Interviewer: What is the target, and where does the binder sit?

Designer: It is RNA polymerase subunit sigma-24 from an unclassified Chloroflexota bacterium, possibly just one domain. The site is mostly helical, with hydrophobic patches among charged side chains. All structures and binding changes here are computed, not measured.

Interviewer: The target sequence is: MDRSNVDAARSGDRSAFDGIVRTEVDRVYRLALAITGNETDAADTTQEAFLHAWRHVRELRDPDRFDAWLGRIVVNQARMVLRSRRRRLVREIAVSDVAADAGRPPVPAVATDDALALRAALARLPADQRAILGLRHLEGRGIAEIAAILAVPEGTAKSRLFAARRALEAELAEEVADG

The starting 74-residue minibinder, our first baseline, is: MSRKLEEIERLLDRFATEVFAPGLDPDGRPVITDPEGAIRALRRLEEAERASPSGEASEADLAEFRAEFRAAMR

Structure prediction before any mutation:
């Protein structure tokens, strides 16, 4: 994080916000992909997150909280994008064909069998569980920051993270059995 | 009881990029976004808002922003 860019962007400096985009866009996209599970929704989430940040960065009172603030925007936008996709998918089923191009995750060419099984099991979890696992394991955030991002007490964040790991364990057991 | 969960934690930590956000470039770096394309999309949206009598972009302008920004995401 570049604090001087955040301070300048909070004052309306467009070049400083360009610097924020350059610094953060890859990280935001990776978290969005972790939560949404497909490239189309991840791209939509990323664009909406930066649009929101661009419009509202002047409301950020403490530049040291920028990383958590942006993380909260990403999680919220991912939820909104996924709700919008769910409504669209239901409507398409009611009128005709199912949308077969819903943006499936790519399969990495060199992934290990364990990584492939974990990814398949993760894809079967609800998005809120993927979000907390991504915040903890992809971004390395501690419980206090995760709680702030999710707007829940730390005890709740701890219990949700534990539940998400157990849900992944259960899905992984089913993935092996199906294989 | 917790051995399976500890193994899952270790695998998630070790393979986080591969598990959560697959696709690496040949150097093993995850990603590719085009930050300059994303910046251009934001600037075009700002211009559309400034030109609008209400100060708000139209649905067509937002659709163009979304398409252009998405193209910058790989």
């Amino acid at each position: 994080m570049d604090r001087s860019n955040v301070d300048a962007a909070r004052s309306g400096d467009r070049s400083a916000f360009d610097g924020i985009v350059r610094t953060e866009v890859d990280r935001v996209y990776r978290l969005a992909l972790a939560i949404t599970g497909n490239e189309t929704d991840a791209a939509d989430t990323t664009q909406e997150a930066f649009l929101h940040a661009w419009r509202h960065v002047r409301e950020l009172r403490d530049p040291d909280r920028f990383d958590a603030w942006l993380g909260r925007i990403v999680v919220n936008q991912a939820r909104m994008v996924l709700r919008s996709r769910r409504r669209r998918l239901v409507r398409e089923i009611a009128v005709s064909d199912v949308a077969a191009d819903a943006g499936r995750p790519p399969v990495p060419a060199v992934a290990t069998d364990d990584a492939l099984a974990l990814r398949a099991a993760l894809a079967r979890l609800p998005a809120d569980q993927r979000a907390i696992l991504g915040l903890r394991h992809l971004e390395g955030r501690g419980i206090a920051e995760i709680a702030a991002i999710l707007a829940v007490p730390e005890g709740t964040a701890k219990s949700r993270l534990f539940a998400a790991r157990r849900a992944l364990e259960a899905e992984l057991a089913e993935e092996v059995a199906d294989g | 009881m917790s051995r399976k969960l500890e193994e899952i934690e270790r695998l998630l930590d070790r393979f986080a990029t591969e598990v959560f956000a697959p696709g690496l470039d040949p150097d093993g770096r995850p990603v590719i976004t085009d930050p300059e394309g994303a910046i251009r999309a934001l600037r075009r949206l700002e211009e559309a808002e400034r030109a609008s009598p209400s100060g708000e972009a139209s649905e067509a302008d937002l659709a163009e922003f979304r398409a252009e920004f998405r193209a910058a995401m790989r």

Assume I8→L and A16→L are introduced into the binder. Is binding predicted to drop?

Designer: Yes, it is. In helix 1, I8 rests against target E169 and L172, which leucine only grazes. In helix 2, position 16 shifts from target L138 to H137. Side-chain shape may matter, but either mutation could be responsible.

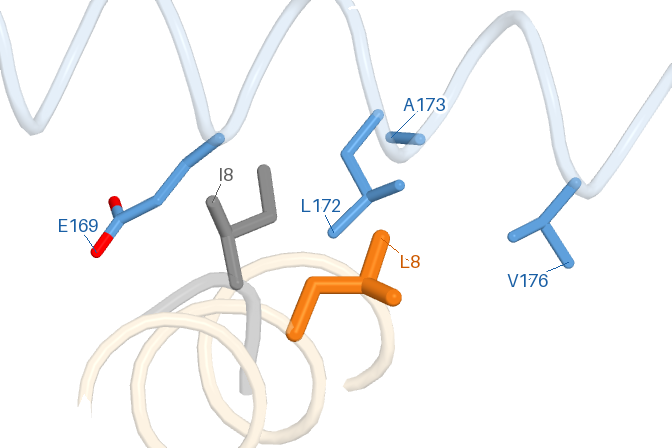
I8→L near target E169, L172, A173 and V176, with the old side chain gray, the new orange and target residues blue. These views use one predicted model apiece and draw its polar contacts as dashes; some don't hold up in repeat predictions, and the text doesn't count them.

Interviewer: Describe how the M1→E, T17→W mutant binds compared with the baseline.

Designer: It is predicted to bind about equally, so the baseline stays. Position 1 loses a glancing contact with target R166. The helix 2 tryptophan reaches target R30 and L138, where threonine had no stable partner, yet the pair brings no net benefit.

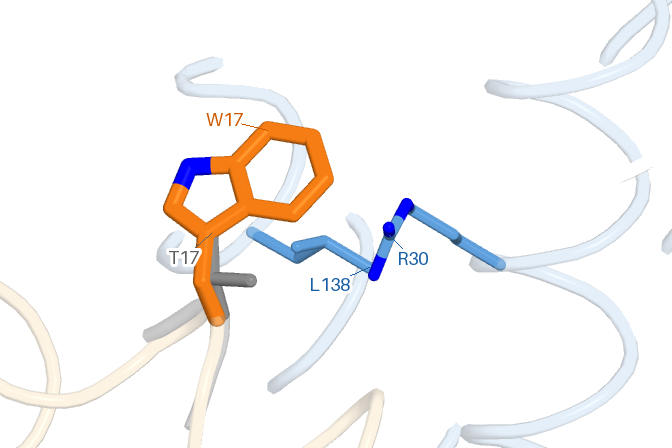
T17→W with target R30 and L138.

Interviewer: Would A16→P with E49→M make it bind any differently?

Designer: Yes, more strongly in the prediction, and both enter the baseline. Proline keeps alanine's contact with target L138 and may stiffen helix 2 near its start. In helix 3, position 49 trades a salt bridge to target R55 for contact with W54, whose ring suits a flexible nonpolar chain. Either could supply the gain.

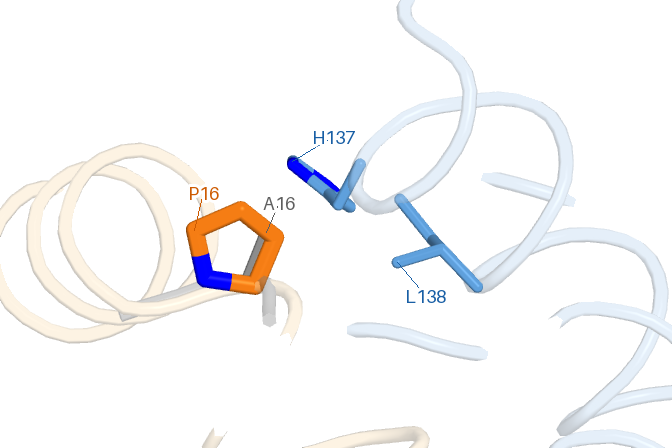
A16→P with target H137 and L138.

Interviewer: Are R43→D, E46→D, F65→V and F69→T together expected to increase affinity?

Designer: No, a large decrease is expected. Both helix 3 aspartates pair with target R14, but the salt bridge to target D18 goes. In helix 4, position 65 almost loses target L51, and position 69 keeps target Q47 but loses T46 and F50. Removing the two rings plausibly leaves gaps.

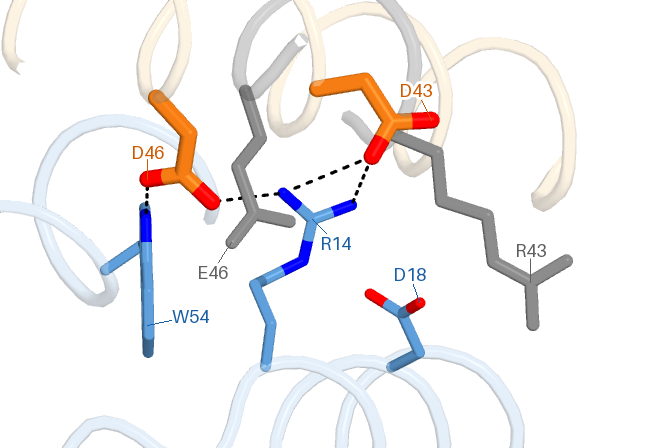
E46→D and R43→D with target R14, D18 and W54.

Interviewer: Suppose A38→M and L42→F go in. Is binding predicted to drop?

Designer: No, it's predicted to rise, and both helix 3 mutations are kept. Alanine only brushed target V21, whereas methionine lies against V21 and V25. Phenylalanine retains target F17 and W54 and adds V21, F50 and L51. Together they seem to fill this hydrophobic patch better.

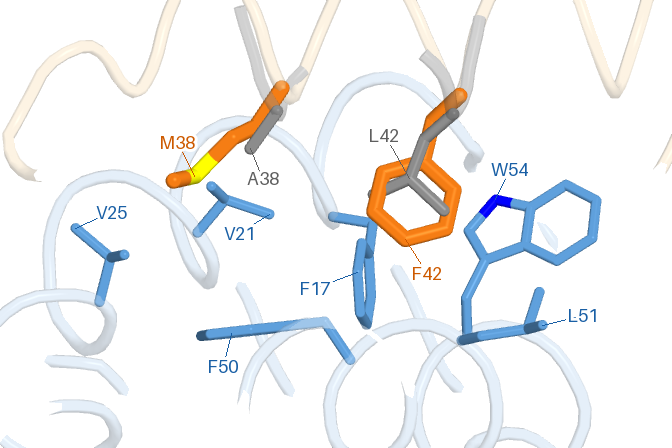
L42→F and A38→M with target F17, V21, V25, F50, L51 and W54.

Interviewer: How does the L12→Q, L62→E mutant compare with that baseline?

Designer: Its modelled binding is weaker. In helix 1, position 12 exchanges packing against target H137 and L168 for a backbone hydrogen bond to H137. In helix 4, position 62 exchanges packing against target L51 and R55 for a salt bridge to R55. Either loss of nonpolar contact could be costly.

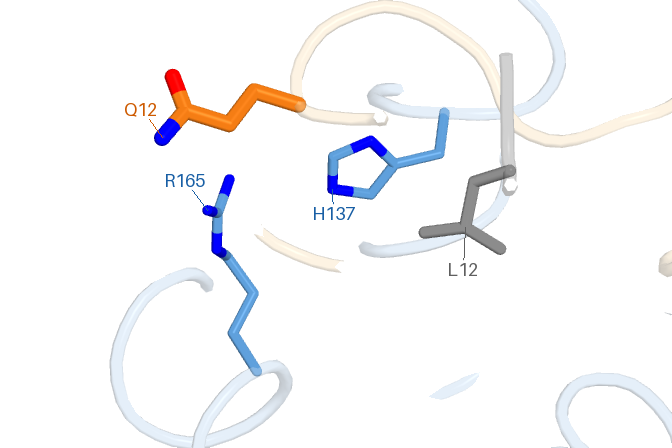
L12→Q with target H137 and R165.

Interviewer: Would L24→T with L62→E change binding?

Designer: No, essentially no change is predicted, so the baseline stands. Loop residue 24 loses target L33, keeps Y29 and R30, and gains hydrogen bonds to R30. Binder E62 again pairs with target R55. Its apparent tolerance here points to L12→Q as the previous mutant's liability.

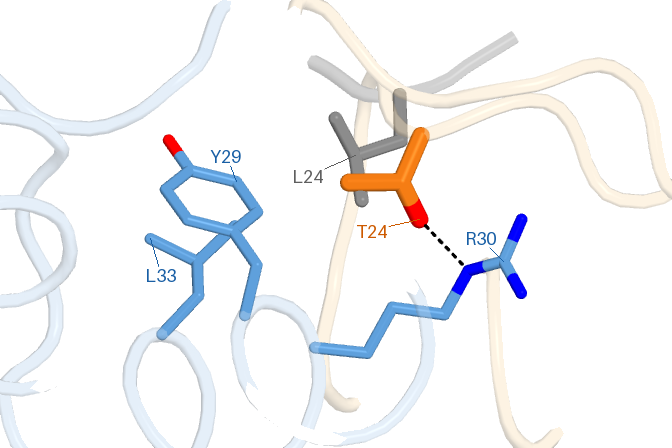
L24→T with target Y29, R30 and L33.

Interviewer: Is I8→E with F69→L expected to increase affinity?

Designer: No, a steep decrease is expected. Position 8 loses target L168 and brings a negative charge beside target E169. Position 69 again loses target T46 and F50. Charge repulsion and the missing ring may both contribute.

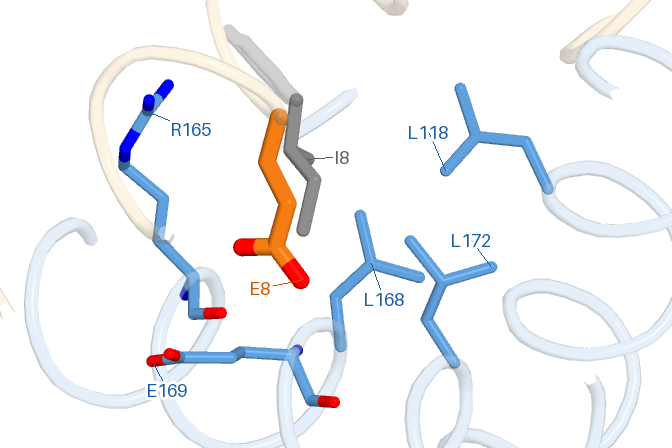
I8→E with target L118, R165, L168, E169 and L172.

Interviewer: Assume L11→V and R29→H are introduced. Does predicted binding drop?

Designer: No, it stays about level, and neither is kept. In helix 1, valine preserves leucine's contacts with target D114 and L118. Loop residue 29 gives up its salt bridge to target D26, suggesting that this pairing is dispensable.

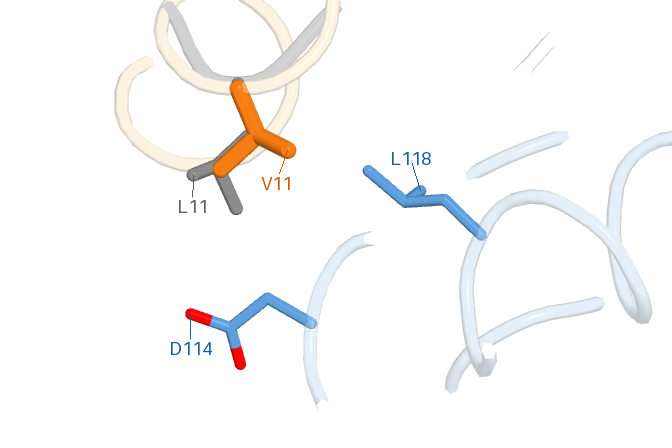
L11→V with target D114 and L118.

Interviewer: Describe how the M1→V, L62→S mutant binds.

Designer: More weakly than the baseline, by prediction. Either residue at position 1 merely skims target V176. Serine at 62 loses target L51 and R55 without glutamate's compensating salt bridge, making it the likelier cause.

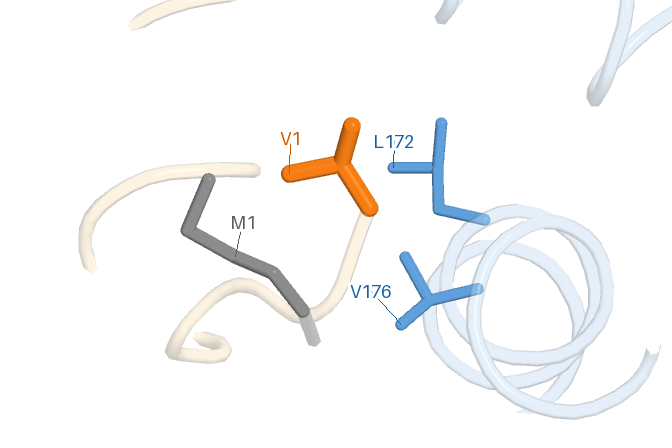
M1→V with target L172 and V176.

Interviewer: Would M1→F with E9→D bind any differently?

Designer: No, computed binding is about the same, and the baseline stays. Phenylalanine finds no lasting partner. In helix 1, the shorter aspartate still touches target H137 and pairs with R165, so charge may matter more than length.

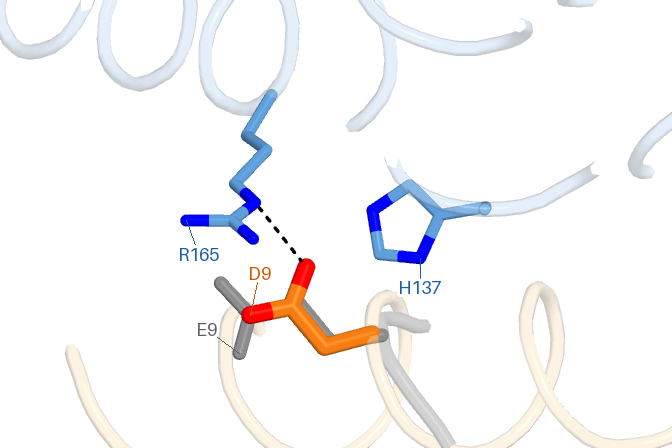
E9→D with target H137 and R165.

Interviewer: Are L24→T, D34→N, I39→T and L62→E expected to increase affinity?

Designer: Yes, an increase is expected, and all four join the baseline. Binder T24 and E62 repeat their polar contacts with target R30 and R55. That pair was neutral, which implicates the additions, at least in this combination. Loop residue 34 has no stable target contact either way. In helix 3, isoleucine lay against target D18, V21 and R22, while threonine hydrogen-bonds to D18 and R22, plausibly suiting their charges better.

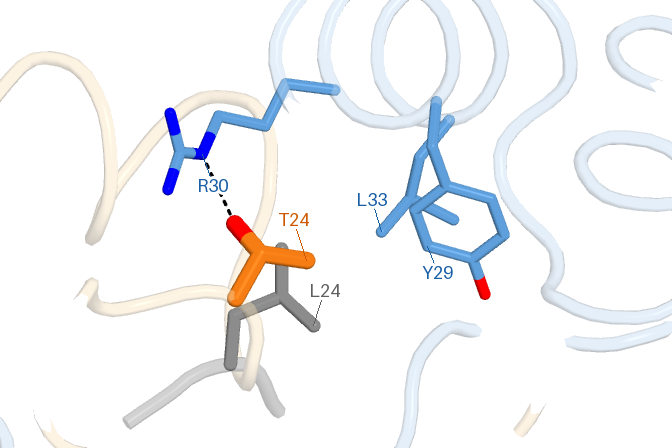
L24→T with target Y29, R30 and L33.

Interviewer: Suppose M38→W and F42→W go in. Is binding predicted to drop?

Designer: Yes, sharply. Position 38 still meets target V21, and position 42 keeps target F17, V21 and W54 while adding F50. These contacts don't explain the loss, though two tryptophans may crowd the patch.

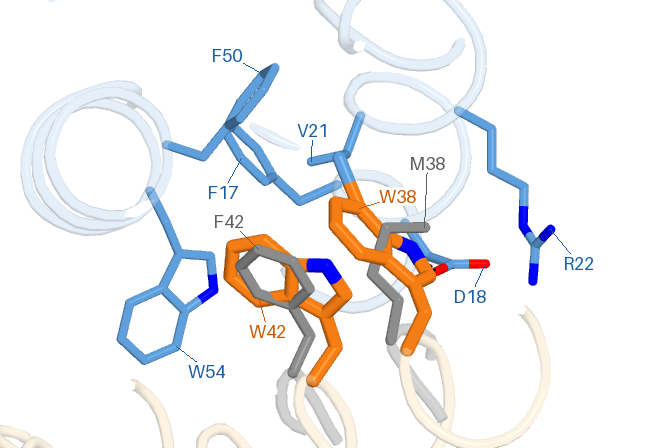
F42→W and M38→W with target F17, D18, V21, R22, F50 and W54.

Interviewer: How does a mutant with E18→L, V31→H, M38→Y and E46→Y compare?

Designer: It is predicted to bind far more weakly. In helix 2, position 18 loses target A111 and a hydrogen bond to the T112 backbone, which leucine's side chain cannot make. Loop residue 31 loses target D26. Binder Y38 keeps target V21, and Y46 leans on target R14, which glutamate only grazed. The lost bond or the bulk at 38 may matter, but neither is isolated.

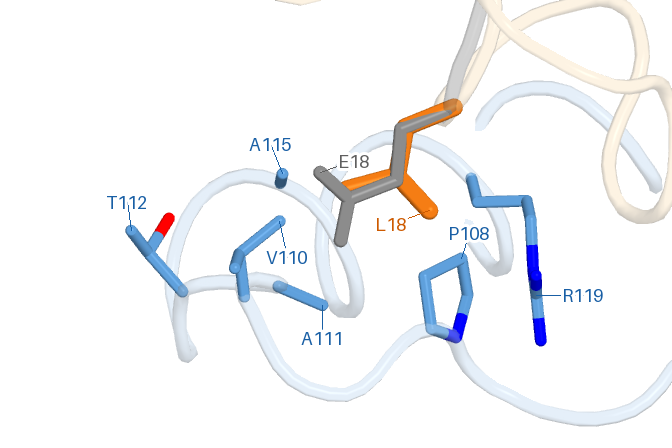
E18→L with target P108, V110, A111, T112, A115 and R119.

Interviewer: Would E46→V with R66→Y change binding?

Designer: Yes, predicted binding is much weaker. Valine settles against target W54, previously a faint contact. In helix 4, tyrosine keeps target Q47 but loses arginine's salt bridge to E48. Binder T39 also loses its hydrogen bonds, so the cost may lie in several polar contacts.

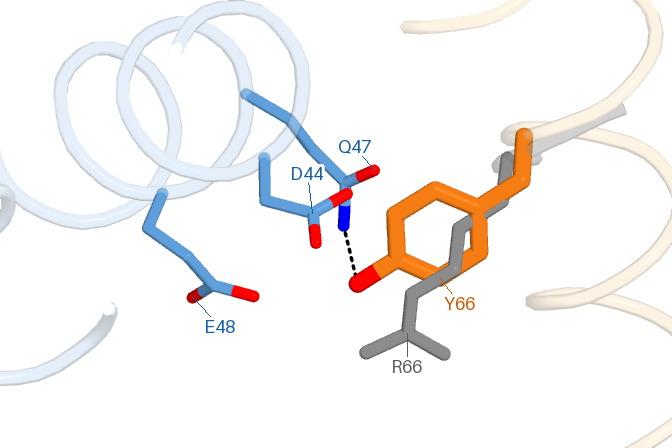
R66→Y with target D44, Q47 and E48.

Interviewer: Which design is best overall?

Designer: The one carrying A16→P, L24→T, D34→N, A38→M, I39→T, L42→F, E49→M and L62→E. It is predicted to bind far better than the start, with a confidently modelled interface.

Its sequence is: MSRKLEEIERLLDRFPTEVFAPGTDPDGRPVITNPEGMTRAFRRLEEAMRASPSGEASEADEAEFRAEFRAAMR

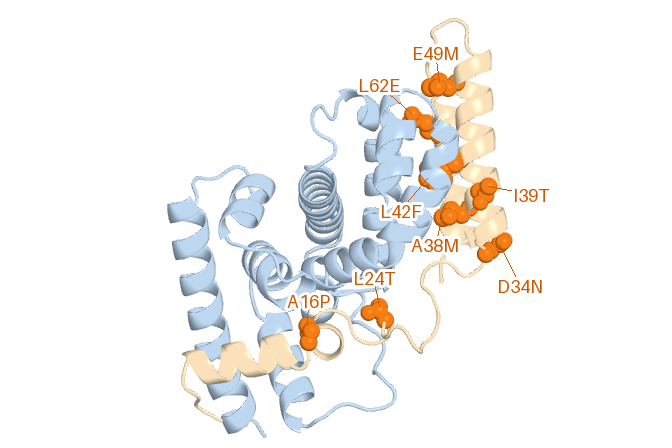
The final complex, with the target pale blue, the binder pale orange and mutated side chains as orange spheres.

Interviewer: What does this target want from a binder?

Designer: The predictions favor nonpolar side chains on two patches. Binder I8, L12 and the unvaried F20 cover the region around target H137, L168 and L172. Binder M38, F42, M49, F65 and F69 cover the region around target V21, L51 and W54.

Around these, they favor hydrogen bonding from binder E18 and T39, an acid at 9 facing target R165, and arginine at 66 facing target E48. Position 62 seems to need enough reach for target R55, as leucine or glutamate provides.

Because mutations came in groups, individual effects are inferred. Still, the predictions argue against polar residues at 8 and 12, shrinking F69, serine at 62, and oversized rings at 38 and 42.